# Designing a minibinder against 7,8-dihydroneopterin aldolase

The target is 7,8-dihydroneopterin aldolase from the Bacteroidota/Chlorobiota group, possibly just one domain of it: MKKSLTKLTIKNLEFYAFHGVKDEEKKLGGRYQMDLELYYDSTNAIANDKLSSALNFEDILYTIAGELSQKNFNLIETLAHQILSVVADNYPILSKAIVRIRKFNIPFKGILDYIETEQYFERD

The starting binder has 90 residues: GNKFIVLLHDDGDVRLLFVLQEDEDDEDEDYVEWHAFDLDKEEAKKVRKAIRNAGDLNDEEAVEELKELVEELMPKKDEIEVFTVPKKKQ

The site comprises a target strand around Glu14 and Tyr16, a helix from Phe57 to Gln70, and a rim including Lys27, Leu28 and Asn105. All structures and changes in binding here come from computation, not experiment. Each variant makes one or more swaps in the running best, initially the starting binder.

## The rim and the paired strands

The binder's Glu60 forms a salt bridge with target Lys27 and rests against Leu28. What happens on changing Glu60 to Thr? Predicted affinity decreases. The complex cannot be modelled reliably, so losing the charge pair is only a possible cause.

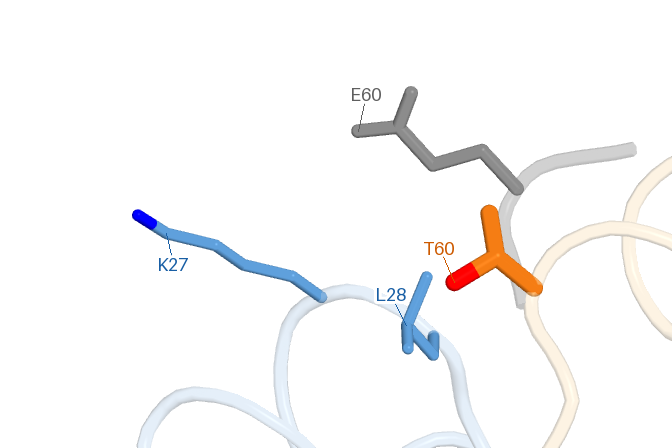
Glu60 to Thr near Lys27 and Leu28, with the old side chain gray, the new one orange and target residues blue. Only one of the repeated predictions is pictured each time, with dashes for its possible hydrogen bonds; the text follows the consensus of the predictions, so the two can differ.

What about Val6 to Ile, where the binder's backbone hydrogen-bonds to that of target Tyr16? The swap is predicted to be severely damaging. No trustworthy arrangement emerges, though the extra carbon might crowd the paired strands.

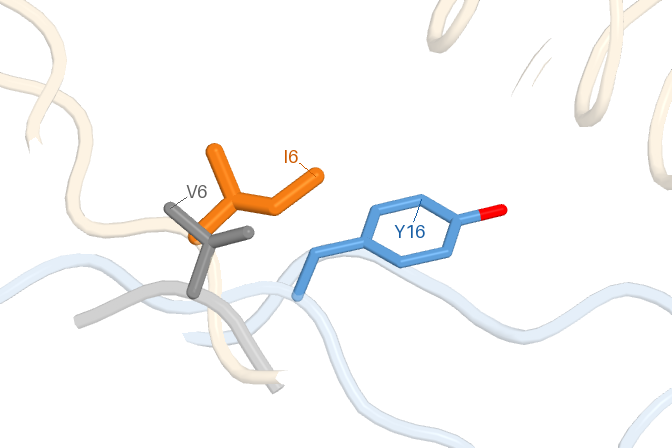
Val6 to Ile beside target Tyr16.

How does Glu60 to Arg fare, reversing the charge that pairs with target Lys27? Predicted affinity is far lower, and the binder's placement is uncertain. Both Thr and Arg remove the acid, and Arg may add repulsion.

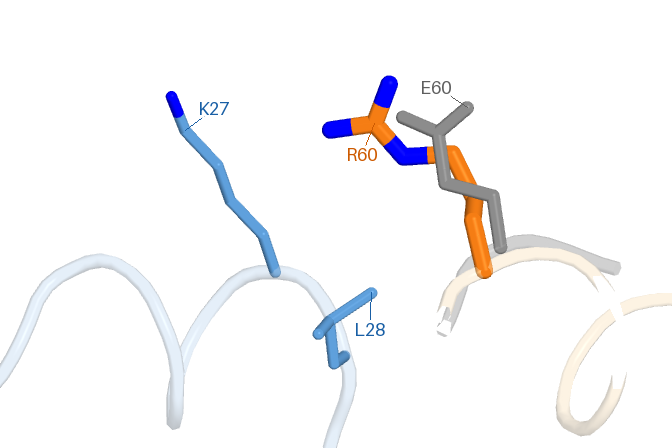
Glu60 to Arg near target Lys27 and Leu28.

Phe4 touches target Phe18, Leu7 touches Leu13 and Phe15, and Trp34 touches Ala65 and Ser69. What follows from Phe4 to Leu, Leu7 to Ile and Trp34 to Lys together? The trio is predicted to be tolerated, without displacing the running best. Leu4 only grazes the target, Ile7 meets Leu13 and Ala65, and Lys34 hydrogen-bonds to Ser69. Gains and losses may cancel.

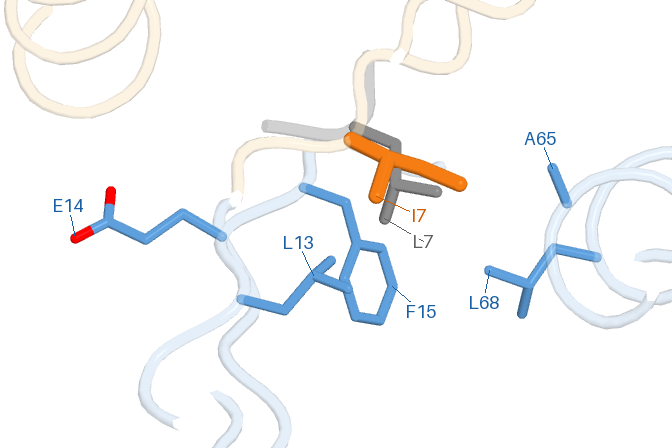
Leu7 to Ile among target Leu13, Phe15 and Ala65.

Gly55, in the binder's first helix, hydrogen-bonds through its backbone to target Asn105. What does Gly55 to Met do? It is computed to be highly unfavorable, with no dependable model of the complex. Perhaps this close approach leaves no room for a long side chain.

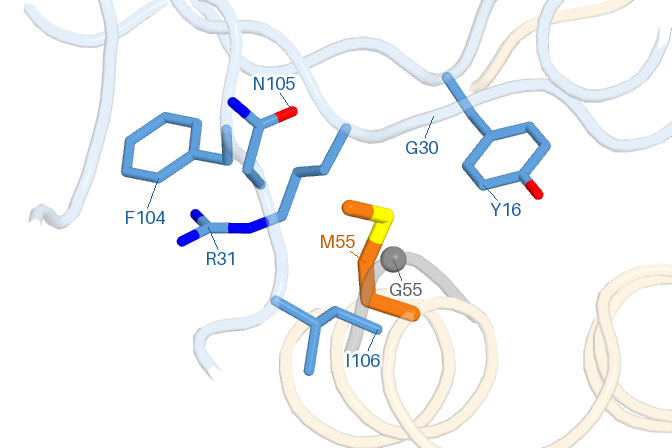
Gly55 to Met near target Tyr16, Arg31 and Asn105.

## The sheet face and the Glu14 patch

Arg15 forms a salt bridge with target Glu58 and a hydrogen bond with Tyr62. Where does Arg15 to Asp lead? Predicted affinity increases, and this variant becomes the running best. Asp15 makes no lasting target contact, but the binder's Phe18 now lies against target Leu61, Tyr62 and Ala65, while its Leu17 leaves Tyr62. Removing Arg may let the sheet settle into hydrophobic packing worth more than the salt bridge.

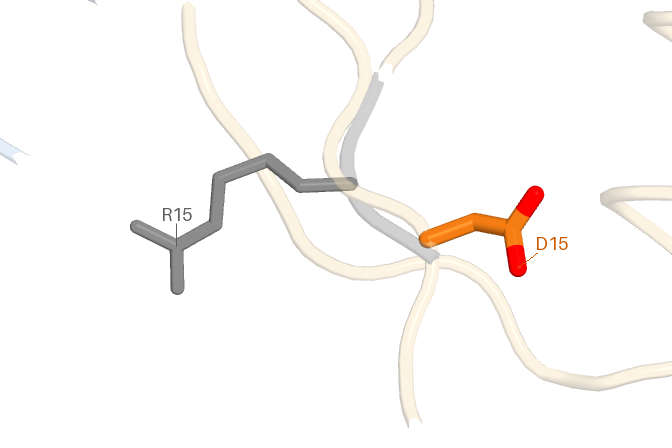
Arg15 to Asp, with the old binder laid onto the new pose and no target residue near enough to draw.

Leu8 pairs backbone to backbone with target Glu14. How does Leu8 to Arg compare? Predicted affinity is lower. Arg8 gains a salt bridge with Glu14, but the backbone bond disappears, as does binder Phe18's contact with target Leu61. The charge pair seems a poor exchange for strand pairing.

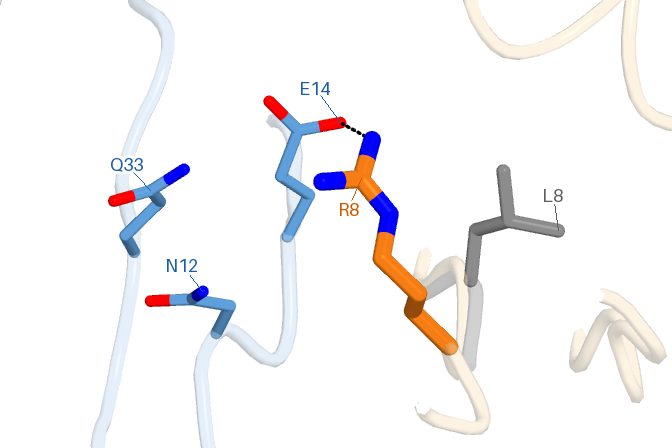
Leu8 to Arg near target Asn12, Glu14 and Gln33, with the old binder laid onto the new pose.

What of Arg52 to Asn, where the arginine bridges to target Glu14 but lies against the like-charged Arg31? The swap is predicted to be damaging. Asn52 only brushes Arg31, so the lost salt bridge and packing may outweigh any relief from repulsion.

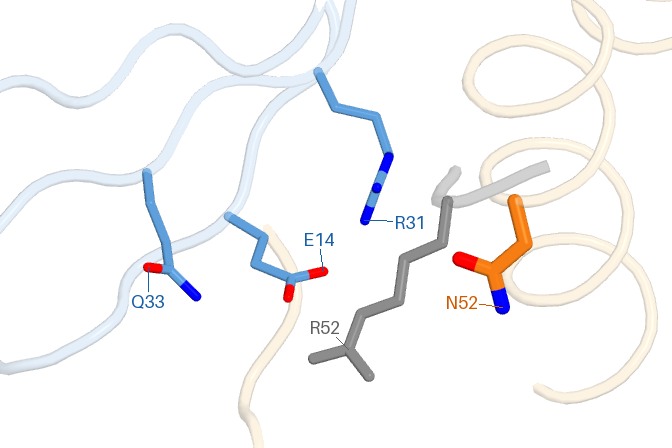
Arg52 to Asn near target Glu14, Arg31 and Gln33.

Leu20 touches target Ser69, and Lys87 grazes Gln70. Asn58 rests on target Leu28 and hydrogen-bonds to Tyr16 and the Gly29 backbone. What comes of Leu20 to Phe, Asn58 to Ser and Lys87 to Glu? The combination is computed to be unfavorable. Phe20 still touches Ser69, Ser58 bonds to Asn105 instead, and Glu87 has no steady partner. The binder's Lys88 also loses its salt bridge with target Glu67. No single swap can be blamed.

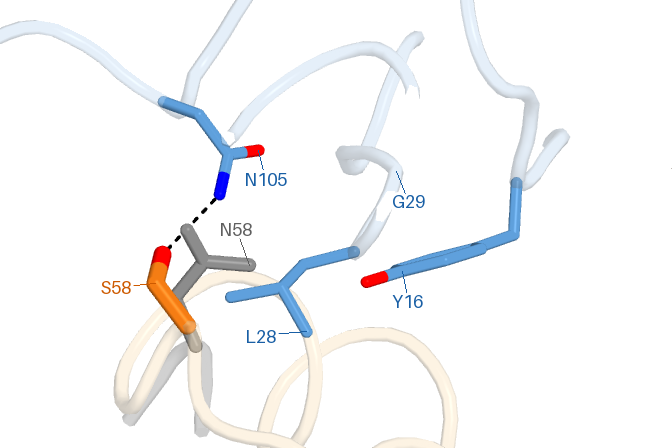
Asn58 to Ser among target Tyr16, Leu28, Gly29 and Asn105.

## The first strand and the helix tip

Asn2 has no steady partner, Ile5 touches target Leu68, and Leu7 touches Leu13, Phe15 and Ala65. What do Asn2 to Pro, Ile5 to Met and Leu7 to Met bring? Predicted affinity is far higher, giving a new running best. Pro2 lies against target Ser69, Lys71 and Asn72, while Met5 adds Ala17 and Met7 adds Leu61. Flexible methionines may fill the space between the target's strand and helix better, although the three swaps share the credit.

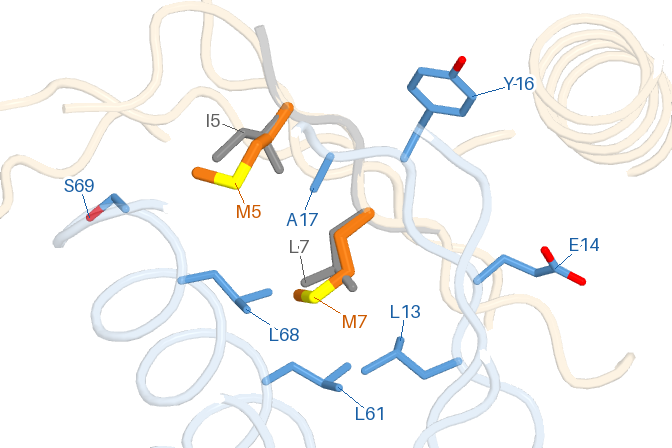
Leu7 to Met and Ile5 to Met near target Leu13, Ala17, Leu61 and Leu68.

Ala54 sits against target Tyr16 and hydrogen-bonds to it through the backbone. What is the effect of Ala54 to Phe? Predicted affinity decreases sharply. The ring reaches target Leu28, Gly29 and Gly30, but the Tyr16 bond is lost, and distant Pro2 leaves target Ser69 and Lys71. The added bulk may shift the whole binder.

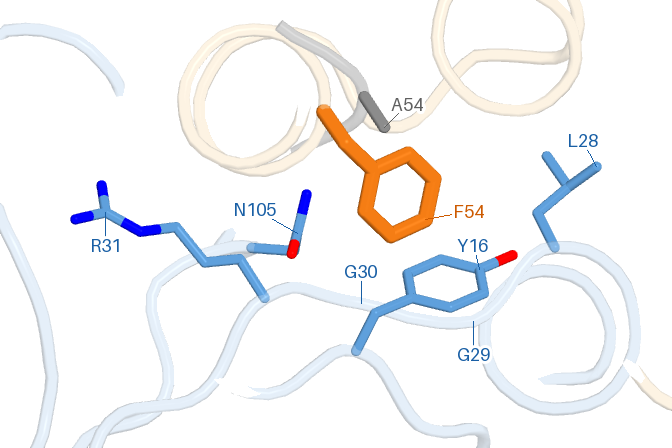
Ala54 to Phe near target Tyr16, Leu28, Gly29 and Gly30.

Asn58 bonds to target Tyr16 and Gly29, Leu66 touches Tyr16, and Val85 touches Gly66. How do Asn58 to Pro, Leu66 to Thr and Val85 to Gly fare? Together they are predicted to be very damaging. Pro58 touches target Leu28 without those hydrogen bonds, and Thr66 and Gly85 lose steady contact. Any of these losses could contribute.

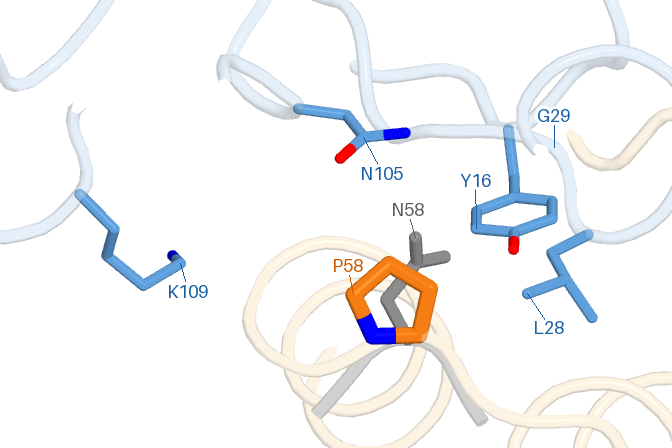
Asn58 to Pro near target Tyr16, Leu28 and Gly29.

And His9 to Gln, where the histidine rests against target Phe57 and Leu61? This is predicted to be advantageous and is carried forward. Gln9 keeps both contacts, adds Leu13, and hydrogen-bonds to the target backbone at Lys11 and Leu13. Its amide, both donor and acceptor, probably suits that strand edge.

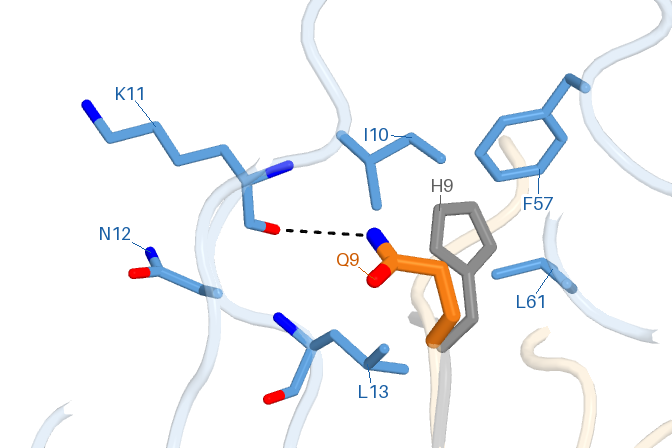
His9 to Gln among target Lys11, Leu13, Phe57 and Leu61.

What does Ala54 to Trp do to the close fit against target Tyr16? Predicted affinity is lower. Trp54 spreads onto target Leu28, Gly29, Gly30 and Asn105 and bonds to the Gly29 backbone. As with Phe, the hydrogen bond to Tyr16 vanishes, and the extra contacts apparently cannot compensate.

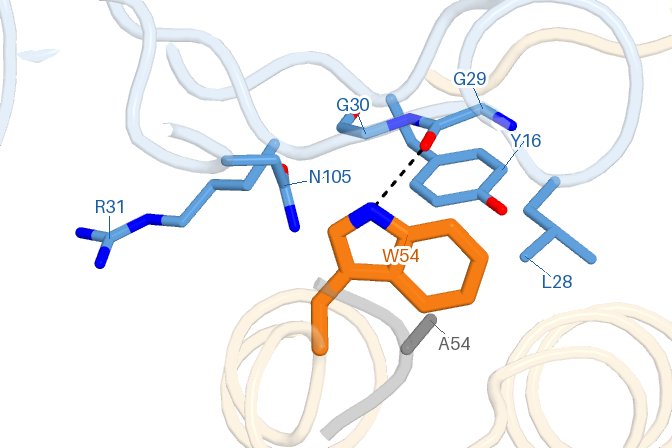
Ala54 to Trp near target Tyr16, Leu28, Gly29 and Asn105.

Leu8 pairs with target Glu14, Leu20 touches Ser69, and Asn58 touches Leu28 and bonds to Gly29. What follows Leu8 to His, Leu20 to Ile and Asn58 to Ile? The set is computed to be strongly unfavorable. His8 and Ile20 keep the old contacts. Ile58 meets target Leu28 and Asn105 but drops the Gly29 bond, and binder Gly55 loses its bond to Asn105. This suggests trouble around position 58, though that swap is not isolated.

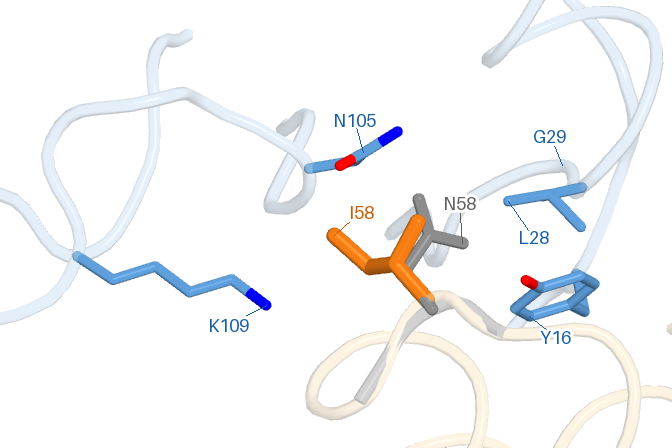
Asn58 to Ile near target Leu28, Gly29 and Asn105.

## Around the rim and along the tail

Asp59 only skims target Leu28. Does Asp59 to Thr matter? Predicted affinity is about the same, and the running best stands. Thr59 is just as peripheral, which probably explains the indifference.

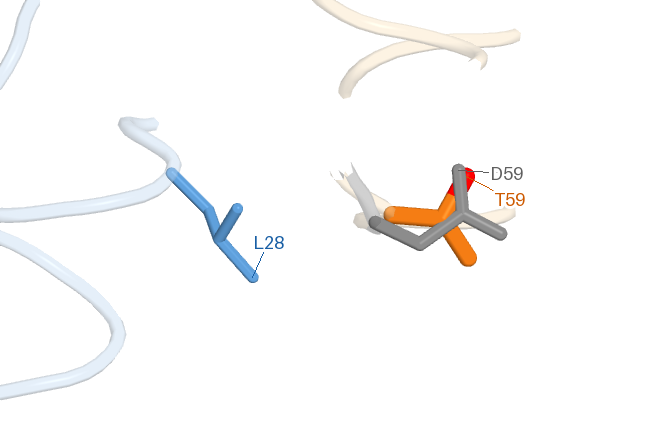
Asp59 to Thr beside target Leu28.

How about Ala54 to Met, a flexible chain where alanine touches and bonds to target Tyr16? Predicted affinity is much lower. Met54 still touches Tyr16, but its backbone bonds to target Asn105 instead. All three larger residues lose the Tyr16 bond, suggesting that alanine's small size permits it. Size alone does not explain why Trp costs least.

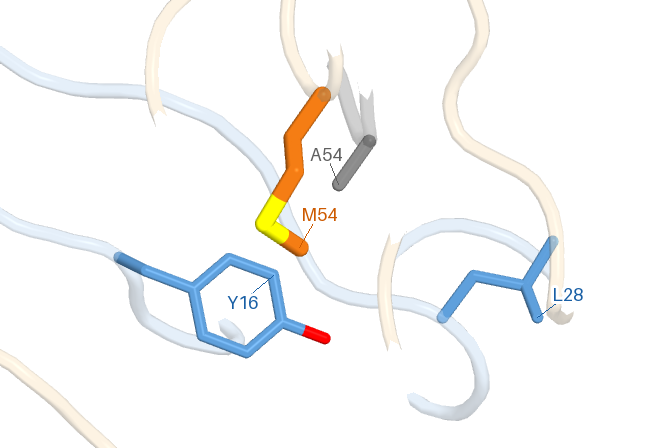
Ala54 to Met near target Tyr16 and Leu28.

Lys88 forms a salt bridge with target Glu67 and a backbone hydrogen bond with Gln70. What does Lys88 to Arg change? The swap is predicted to be tolerated, with no clear gain, and is not kept. Arg88 makes the same contacts, so either positive side chain seems to serve.

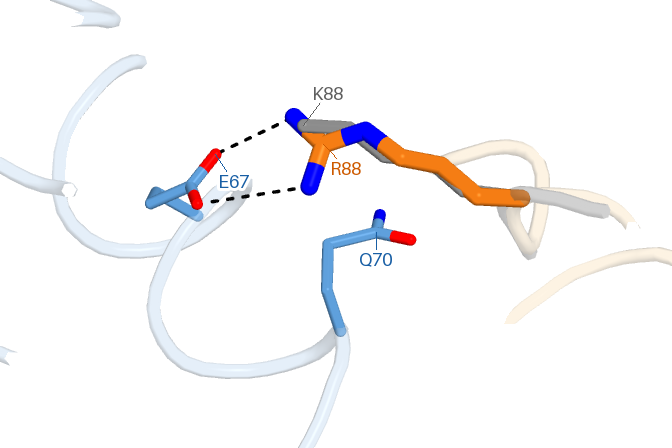
Lys88 to Arg beside target Glu67 and Gln70.

## What this target wants

The best design combines Arg15 to Asp, Asn2 to Pro, Ile5 to Met, Leu7 to Met and His9 to Gln. Its interface is modelled with confidence, and its predicted affinity is far higher than the starting binder's.

Its sequence is: GPKFMVMLQDDGDVDLLFVLQEDEDDEDEDYVEWHAFDLDKEEAKKVRKAIRNAGDLNDEEAVEELKELVEELMPKKDEIEVFTVPKKKQ

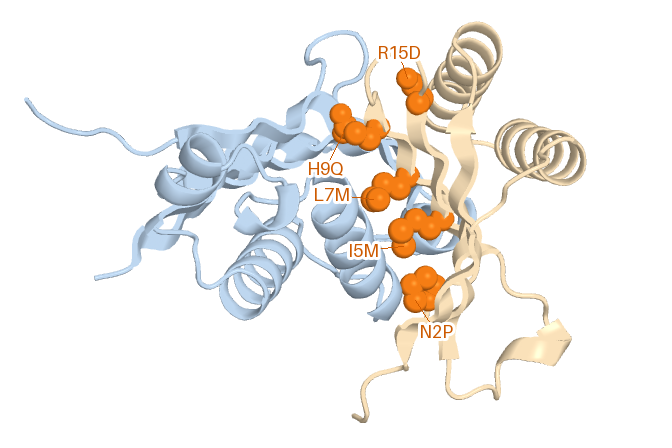
The whole final complex, with the target pale blue, the binder pale orange and the changed side chains as orange spheres.

The predictions favor a binder strand whose Val6 and Leu8 pair with the target backbone at Tyr16 and Glu14, with Gln9 adding side-chain hydrogen bonds. They favor Pro2, Met5 and Met7 as a group for nonpolar packing, and Asp over Arg at 15, with binder Phe18 against the target helix.

At the rim they favor small residues at 54 and 55, Arg at 52, and Glu60 opposite target Lys27. Asn58 looks worth keeping, though it is only ever changed alongside other residues. Position 59 accepts Asp or Thr, and 88 accepts Lys or Arg.

The changes predicted to cost affinity, and so best avoided, include bulk at the helix tip, Ile at 6, loss of the acid at 60, and new contacts gained at the expense of the backbone hydrogen bonds to target Glu14 and Tyr16.